Designing a minibinder against a PTS subunit IIA

A phenylalanine projects from a helix of the target, the PTS lactose/cellobiose transporter subunit IIA from Erysipelotrichaceae. The starting design, a 92-residue helical minibinder, surrounds this ring with side chains from its first two helices. All structures and binding effects described here are computed, not measured.

Target sequence: MTKDELDMVSFGIIADAGDGKSYAFDALSAARKGDFGSCEALLAKARAAIEKGRRAQTDLLFAEMNGEHHEVNVLLVHSQDHLMDAMQTMDLVTELIVQIKEQKKLEKRVEELERRIEK

Starting binder sequence: SERLRRALYWALRDANYSGISAEEAIRYGAAYAVSQDVSGEEAVRISKEVLAELEEEGYGELIDVSGFDWDEFEEEVERKREEYERRKAAAQ

Each variant makes one swap in the working design, the best design so far, and is compared with it.

Binder Lys80, in helix 4, rests against target Asp4 and forms a salt bridge with it. What does Lys80Arg do?

Prediction: The variant is inferior by the score, so lysine stays. Arginine cannot be placed reliably in the modelled complex, leaving it unclear why keeping the charge is not enough.

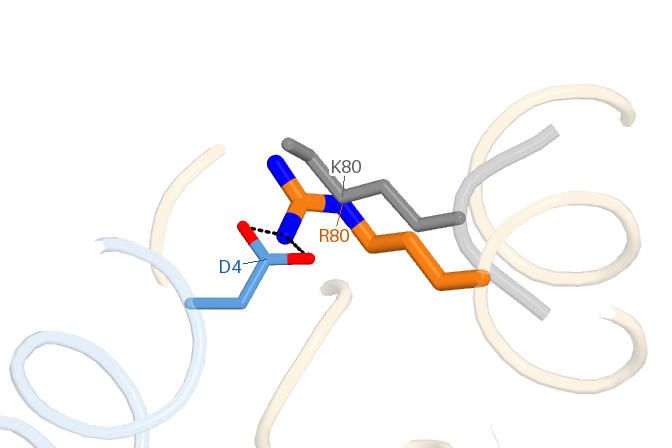
Lys80Arg beside target Asp4, with the old side chain gray, the new one orange and target residues blue. In every panel, a dashed line is a polar contact in that particular model; only those that persist from model to model count as bonds in the text.

Binder Ala11, in helix 1, touches the target's projecting ring, Phe11. How does Ala11Phe fare?

Prediction: The swap is predicted to improve binding and enters the working design. The new ring meets target Phe11, Ile14, Leu75 and His78. Covering this largely nonpolar patch probably outweighs the losses elsewhere, which include a hydrogen bond from binder Ser18 to target His78.

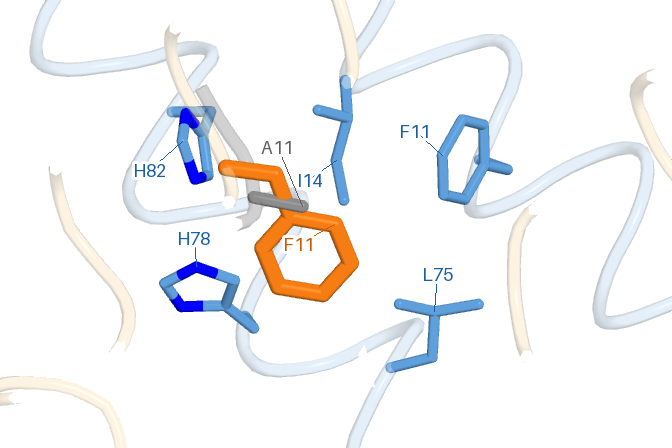
Ala11Phe among target Phe11, Ile14, Leu75, His78 and His82.

In helix 2, binder Tyr32 lies across target Phe11, Gly12 and Ala15. What follows from Tyr32Leu?

Prediction: It is computed to be strongly unfavorable, and tyrosine remains. No dependable arrangement emerges for leucine. A broad ring may cover the shallow surface left by glycine and alanine better than a shorter, branched side chain can.

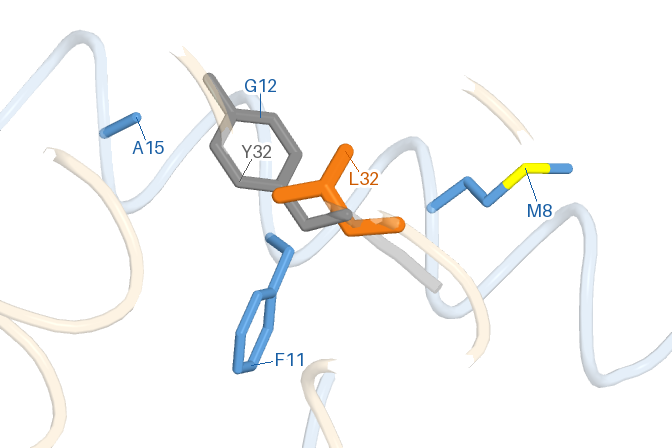
Tyr32Leu with target Met8, Phe11, Gly12 and Ala15.

Further along helix 2, binder Ser35 touches target Met8. What is the effect of Ser35Tyr?

Prediction: This variant is far inferior by the score and is dropped. The tyrosine's placement is uncertain, but there may be too little room for a ring beside the methionine.

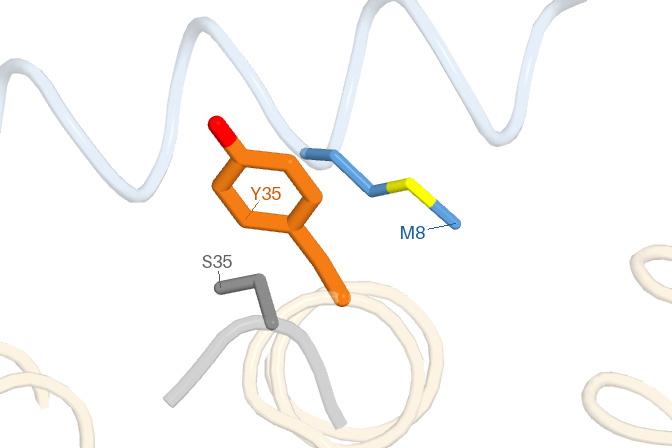
Ser35Tyr next to target Met8.

Binder Ala31, a helical turn earlier, also touches target Met8. How does Ala31Leu compare?

Prediction: The swap is expected to impair binding, so alanine stays. Leucine reaches target Asp4 as well as Met8, but binder Leu4 loses touch with target Phe11. The added bulk may shift how the binder sits.

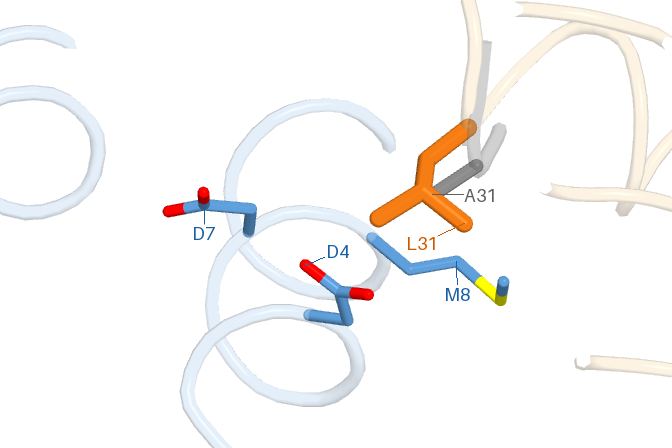
Ala31Leu near target Asp4, Asp7 and Met8.

Binder Ala25, in helix 2, only grazes target Phe11. What happens with Ala25Leu?

Prediction: The computed effect is unfavorable, and the swap is set aside. Leucine still only grazes the ring, while contacts from binder Leu4 to target Phe11 and from binder Arg6 to target Asp19 are lost. The larger side chain perhaps disturbs the binder's own helix packing.

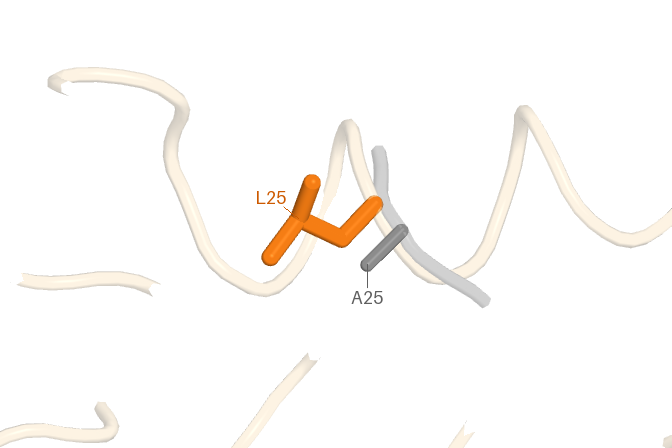
Ala25Leu, with no target residue close enough to draw.

Binder Asp37 sits in a loop and has no lasting contact with the target. What does Asp37Gly do?

Prediction: The two designs are about level by the score, and aspartate is retained. Glycine makes no lasting contact either, consistent with a position that contributes little to the interface.

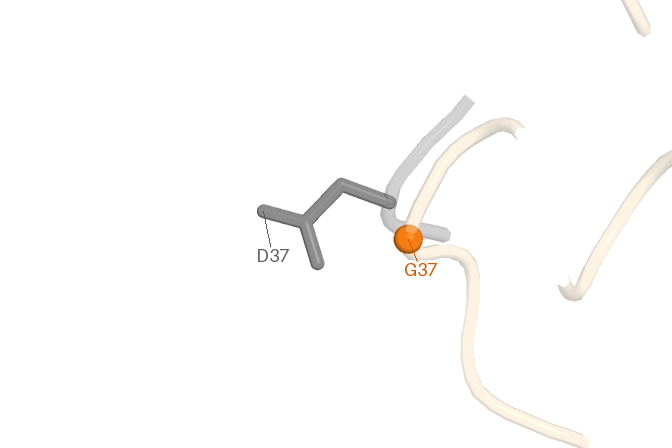
Asp37Gly, with no target residue within drawing range.

Binder Arg6, in helix 1, lies against target Asp19 and Tyr23 and forms a salt bridge with the aspartate. How does Arg6Asn fare?

Prediction: The variant is superior by the score and becomes the working design. Asparagine replaces the salt bridge with a hydrogen bond to target Asp19. A short polar group may fit here with less loss of freedom than a long, flexible one.

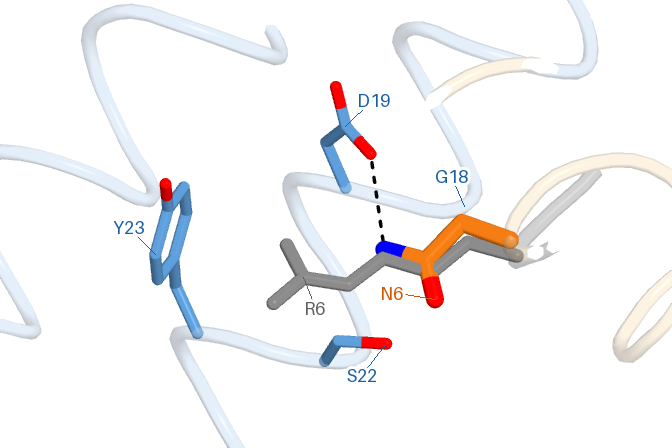
Arg6Asn with target Gly18, Asp19, Ser22 and Tyr23.

In the loop after helix 1, binder Ile20 contacts target Val74 and His78. What comes of Ile20Phe?

Prediction: Binding is predicted to improve, and the swap is carried forward. In this variant, phenylalanine rests on target His78 alone. The gain may reflect a better fit between two rings, though the contacts do not establish that.

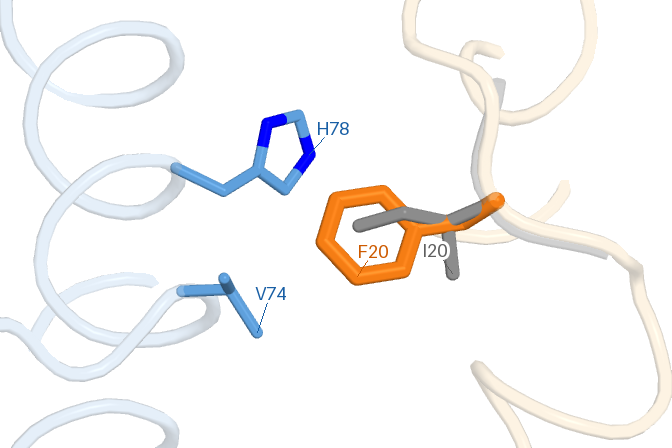
Ile20Phe beside target Val74 and His78.

Binder Arg3, early in helix 1, forms salt bridges with target Asp16 and Asp19 while lying near the like charge of target Lys52. What does Arg3Val do?

Prediction: It is computed to be unfavorable, so arginine stays. Valine merely brushes target Ala15. Losing the salt bridges apparently costs more than is gained by relieving any repulsion.

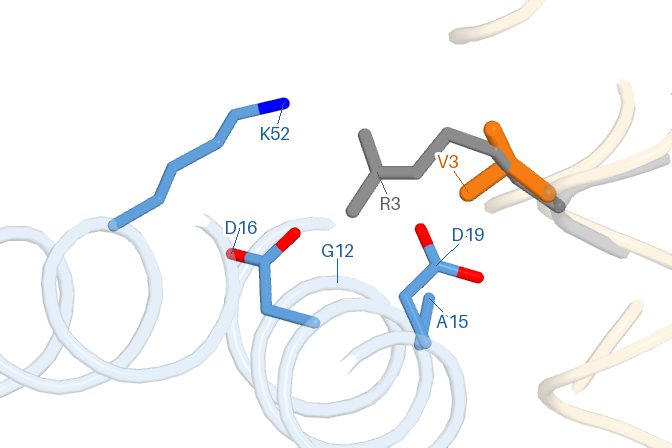
Arg3Val with target Gly12, Ala15, Asp16, Asp19 and Lys52.

Binder Trp10, in helix 1, lies against target Gly18, Lys21 and Phe25, with hydrogen bonds to the target's Gly18 backbone and Ser22. How does Trp10Glu compare?

Prediction: The swap is predicted to impair binding severely and is discarded. Glutamate touches target Gly18 and pairs with Lys21, but the tryptophan's hydrogen bonds vanish, as do those that binder Asn6 now makes to the same partners. A salt bridge seems a poor exchange for a large ring that both covers surface and donates a hydrogen bond.

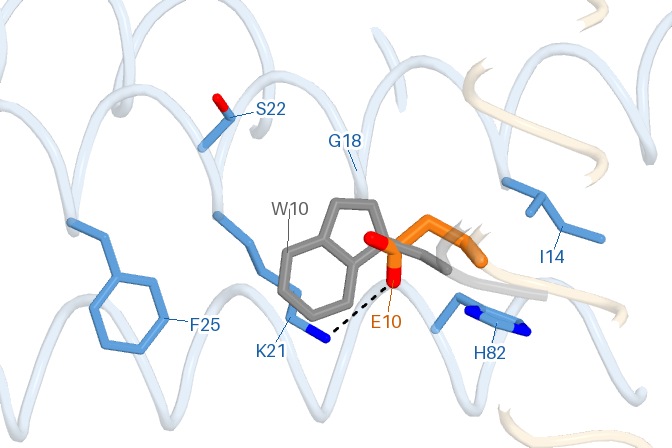
Trp10Glu among target Ile14, Gly18, Lys21, Ser22, Phe25 and His82.

Binder Arg3 still bridges target Asp16 and Asp19. What happens with Arg3Lys?

Prediction: Computed binding is essentially unchanged, and the working design keeps arginine. Lysine preserves the salt bridges and the closeness to target Lys52, although binder Ala31 loses contact with target Asp4. Positive charge appears to matter more here than which side chain carries it.

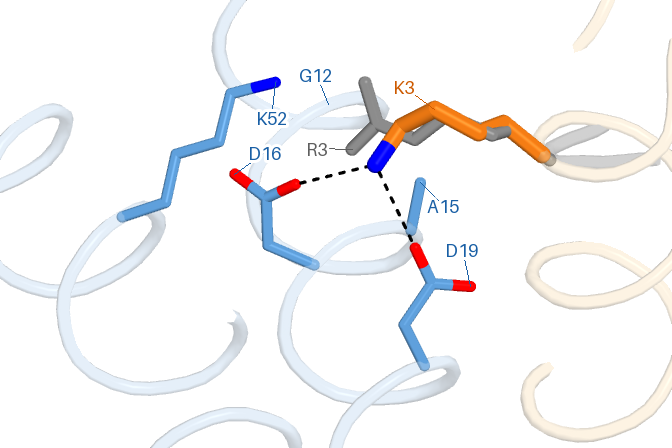
Arg3Lys with target Gly12, Ala15, Asp16, Asp19 and Lys52.

In the working design, binder Ala31 now sits against target Asp4 and Met8. What follows from Ala31Tyr?

Prediction: By the score the variant is far inferior, and alanine remains. Tyrosine adds contact with target Glu5, but binder Asn6 loses its hydrogen bonds to target Gly18 and Ser22. As with leucine, bulk here seems to unsettle helix 1 against the target.

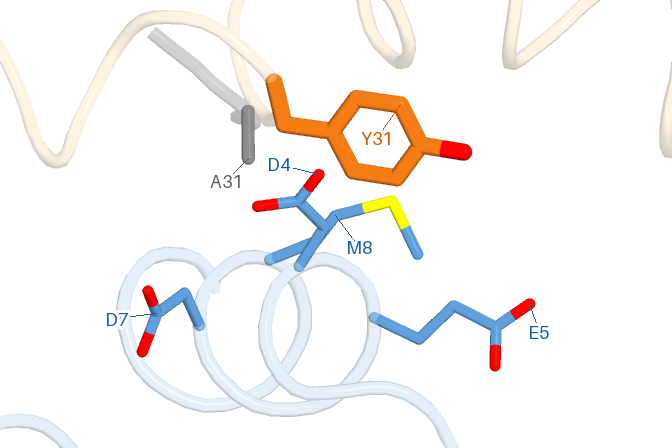
Ala31Tyr near target Asp4, Glu5, Asp7 and Met8.

Binder Asn6 forms hydrogen bonds with the target's Gly18 backbone, Asp19 and Ser22. What is the effect of Asn6His?

Prediction: The swap is computed to be unfavorable and is not kept. Histidine touches the same residues but retains a hydrogen bond only to target Asp19. Contacts from binder Ala31 to target Asp4 and from binder Tyr84 to target Met8 also lapse. The ring probably cannot match the bonding geometry of the small amide.

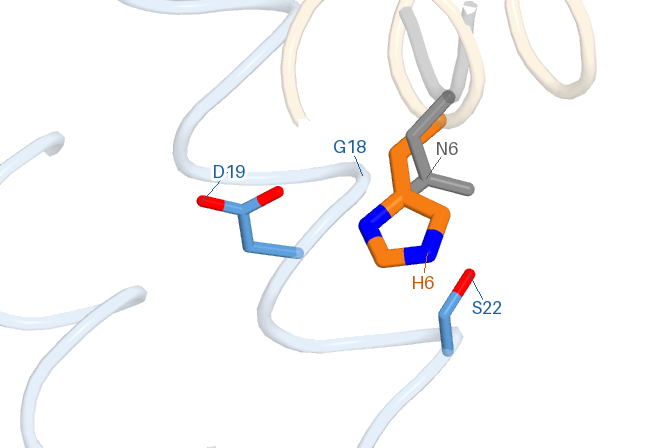
Asn6His beside target Gly18, Asp19 and Ser22.

Binder Val50, in helix 3, makes no sustained contact with the target. How does Val50Ala fare?

Prediction: It is superior by the score and joins the working design. Alanine also stays out of the interface. Binder Ala7 loses contact with target Ile14, and binder Asp14 no longer lies near the like charge of target Asp85. An adjustment within the binder is possible, but the contacts give no clear explanation.

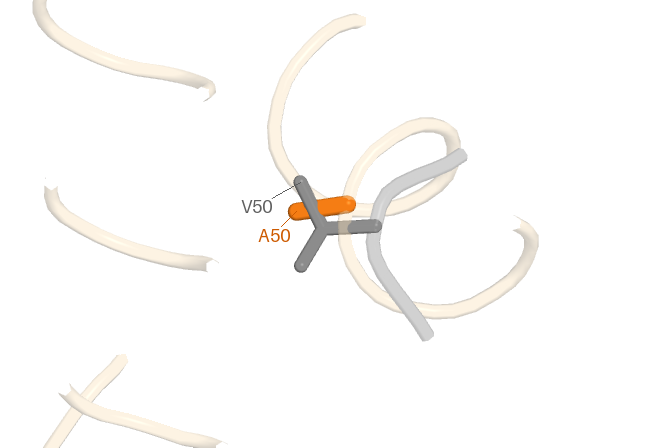
Val50Ala, with no target residue near enough to show.

Binder Arg3 continues to pair with target Asp16 and Asp19. What does Arg3Tyr do?

Prediction: Binding is predicted to be greatly impaired, so arginine stays. Tyrosine leans on target Asp19 without forming a salt bridge, while binder Ala7 regains contact with target Ile14. As with valine, lost charge is the likely cause, and the ring may add a penalty by screening the aspartate from water.

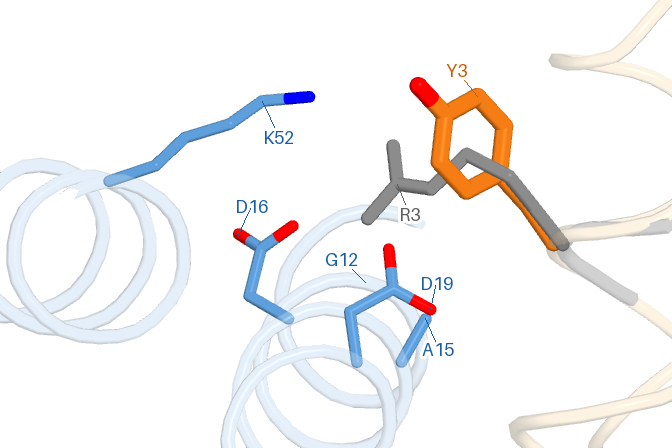
Arg3Tyr with target Gly12, Ala15, Asp16, Asp19 and Lys52.

Binder Leu8, in helix 1, nestles against target Phe11. How does Leu8Phe compare?

Prediction: The variant is inferior by the score, and leucine remains. The new ring touches the same target residue, while a salt bridge between binder Arg87 and target Glu5 is lost. The extra size gains no new partner and may nudge the binder out of position.

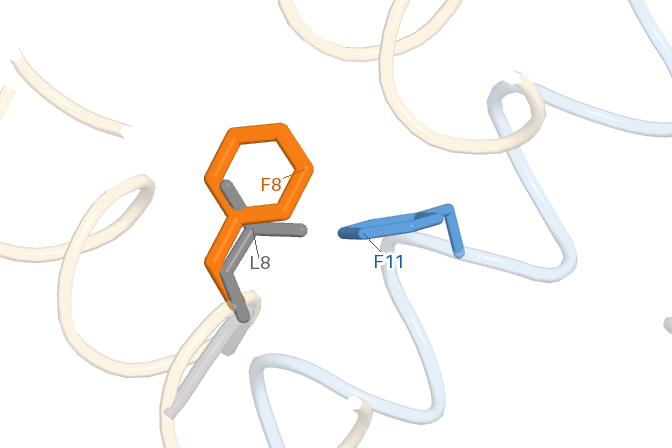
Leu8Phe against target Phe11.

Binder Ser35 still touches target Met8. What comes of Ser35Phe?

Prediction: The swap is expected to impair binding, and serine stays. Phenylalanine contacts target Met8, but neighboring binder Val34 no longer does. Together with the tyrosine result, this suggests that rings crowd the space around the methionine.

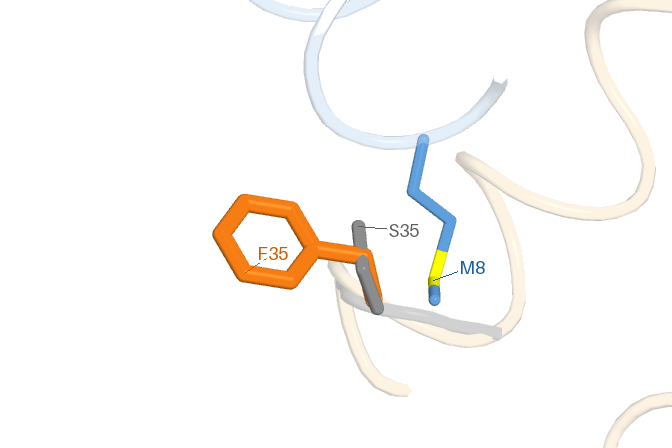
Ser35Phe next to target Met8.

Binder Asn6 now holds hydrogen bonds to the target's Gly18 backbone and Ser22. What happens with Asn6Lys?

Prediction: The computed effect is strongly unfavorable, and asparagine is retained. Lysine only skims target Asp19 and Ser22, and the hydrogen bonds are gone. Taken with arginine and histidine, this suggests that a compact polar fit matters more here than positive charge.

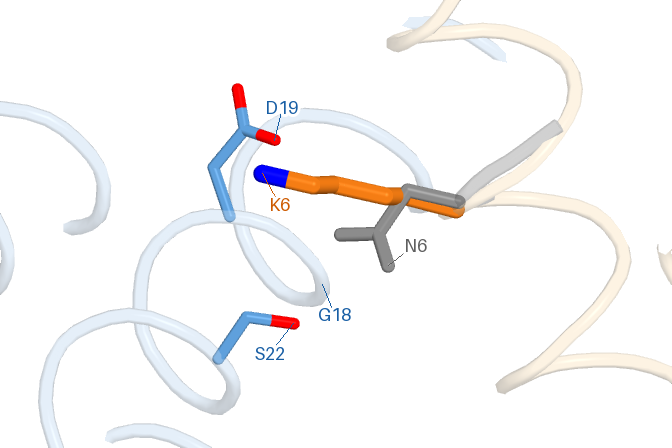
Asn6Lys beside target Gly18, Asp19 and Ser22.

The best design overall is Arg6Asn/Ala11Phe/Ile20Phe/Val50Ala. It is far superior to the start by the score, and its interface is predicted with confidence.

Final binder sequence: SERLRNALYWFLRDANYSGFSAEEAIRYGAAYAVSQDVSGEEAVRISKEALAELEEEGYGELIDVSGFDWDEFEEEVERKREEYERRKAAAQ

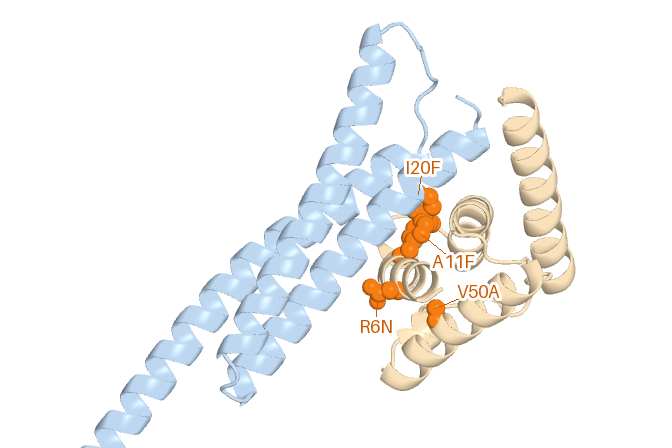
The final complex, with the target pale blue, the binder pale orange and the side chains that differ from the start as orange spheres.

The predictions favor a binder that encloses target Phe11 with nonpolar surface, here supplied by binder Leu4, Ala7, Leu8, Phe11, Tyr28 and Tyr32. Rings are preferred at particular binder positions: phenylalanine at 11 to reach target Ile14, Leu75 and His78, phenylalanine at 20 beside target Val74 and His78, tyrosine at 32 over target Gly12 and Ala15, and tryptophan at 10 against target Gly18, Lys21 and Phe25.

At the polar part of the site, they favor arginine or lysine at binder position 3, facing target Asp16 and Asp19, and asparagine at binder position 6, bonding to the target's Gly18 backbone and Ser22. Lysine is preferred to arginine at binder position 80, opposite target Asp4, and alanine to valine at binder position 50, away from the interface.

The predictions argue against removing the binder's charge at 3, placing a longer or bulkier side chain at 6, or giving up its rings at 10 and 32. They also disfavor enlarging binder Leu8 and Ala25 near target Phe11, or binder Ala31 and Ser35, where small side chains appear to leave room for target Met8.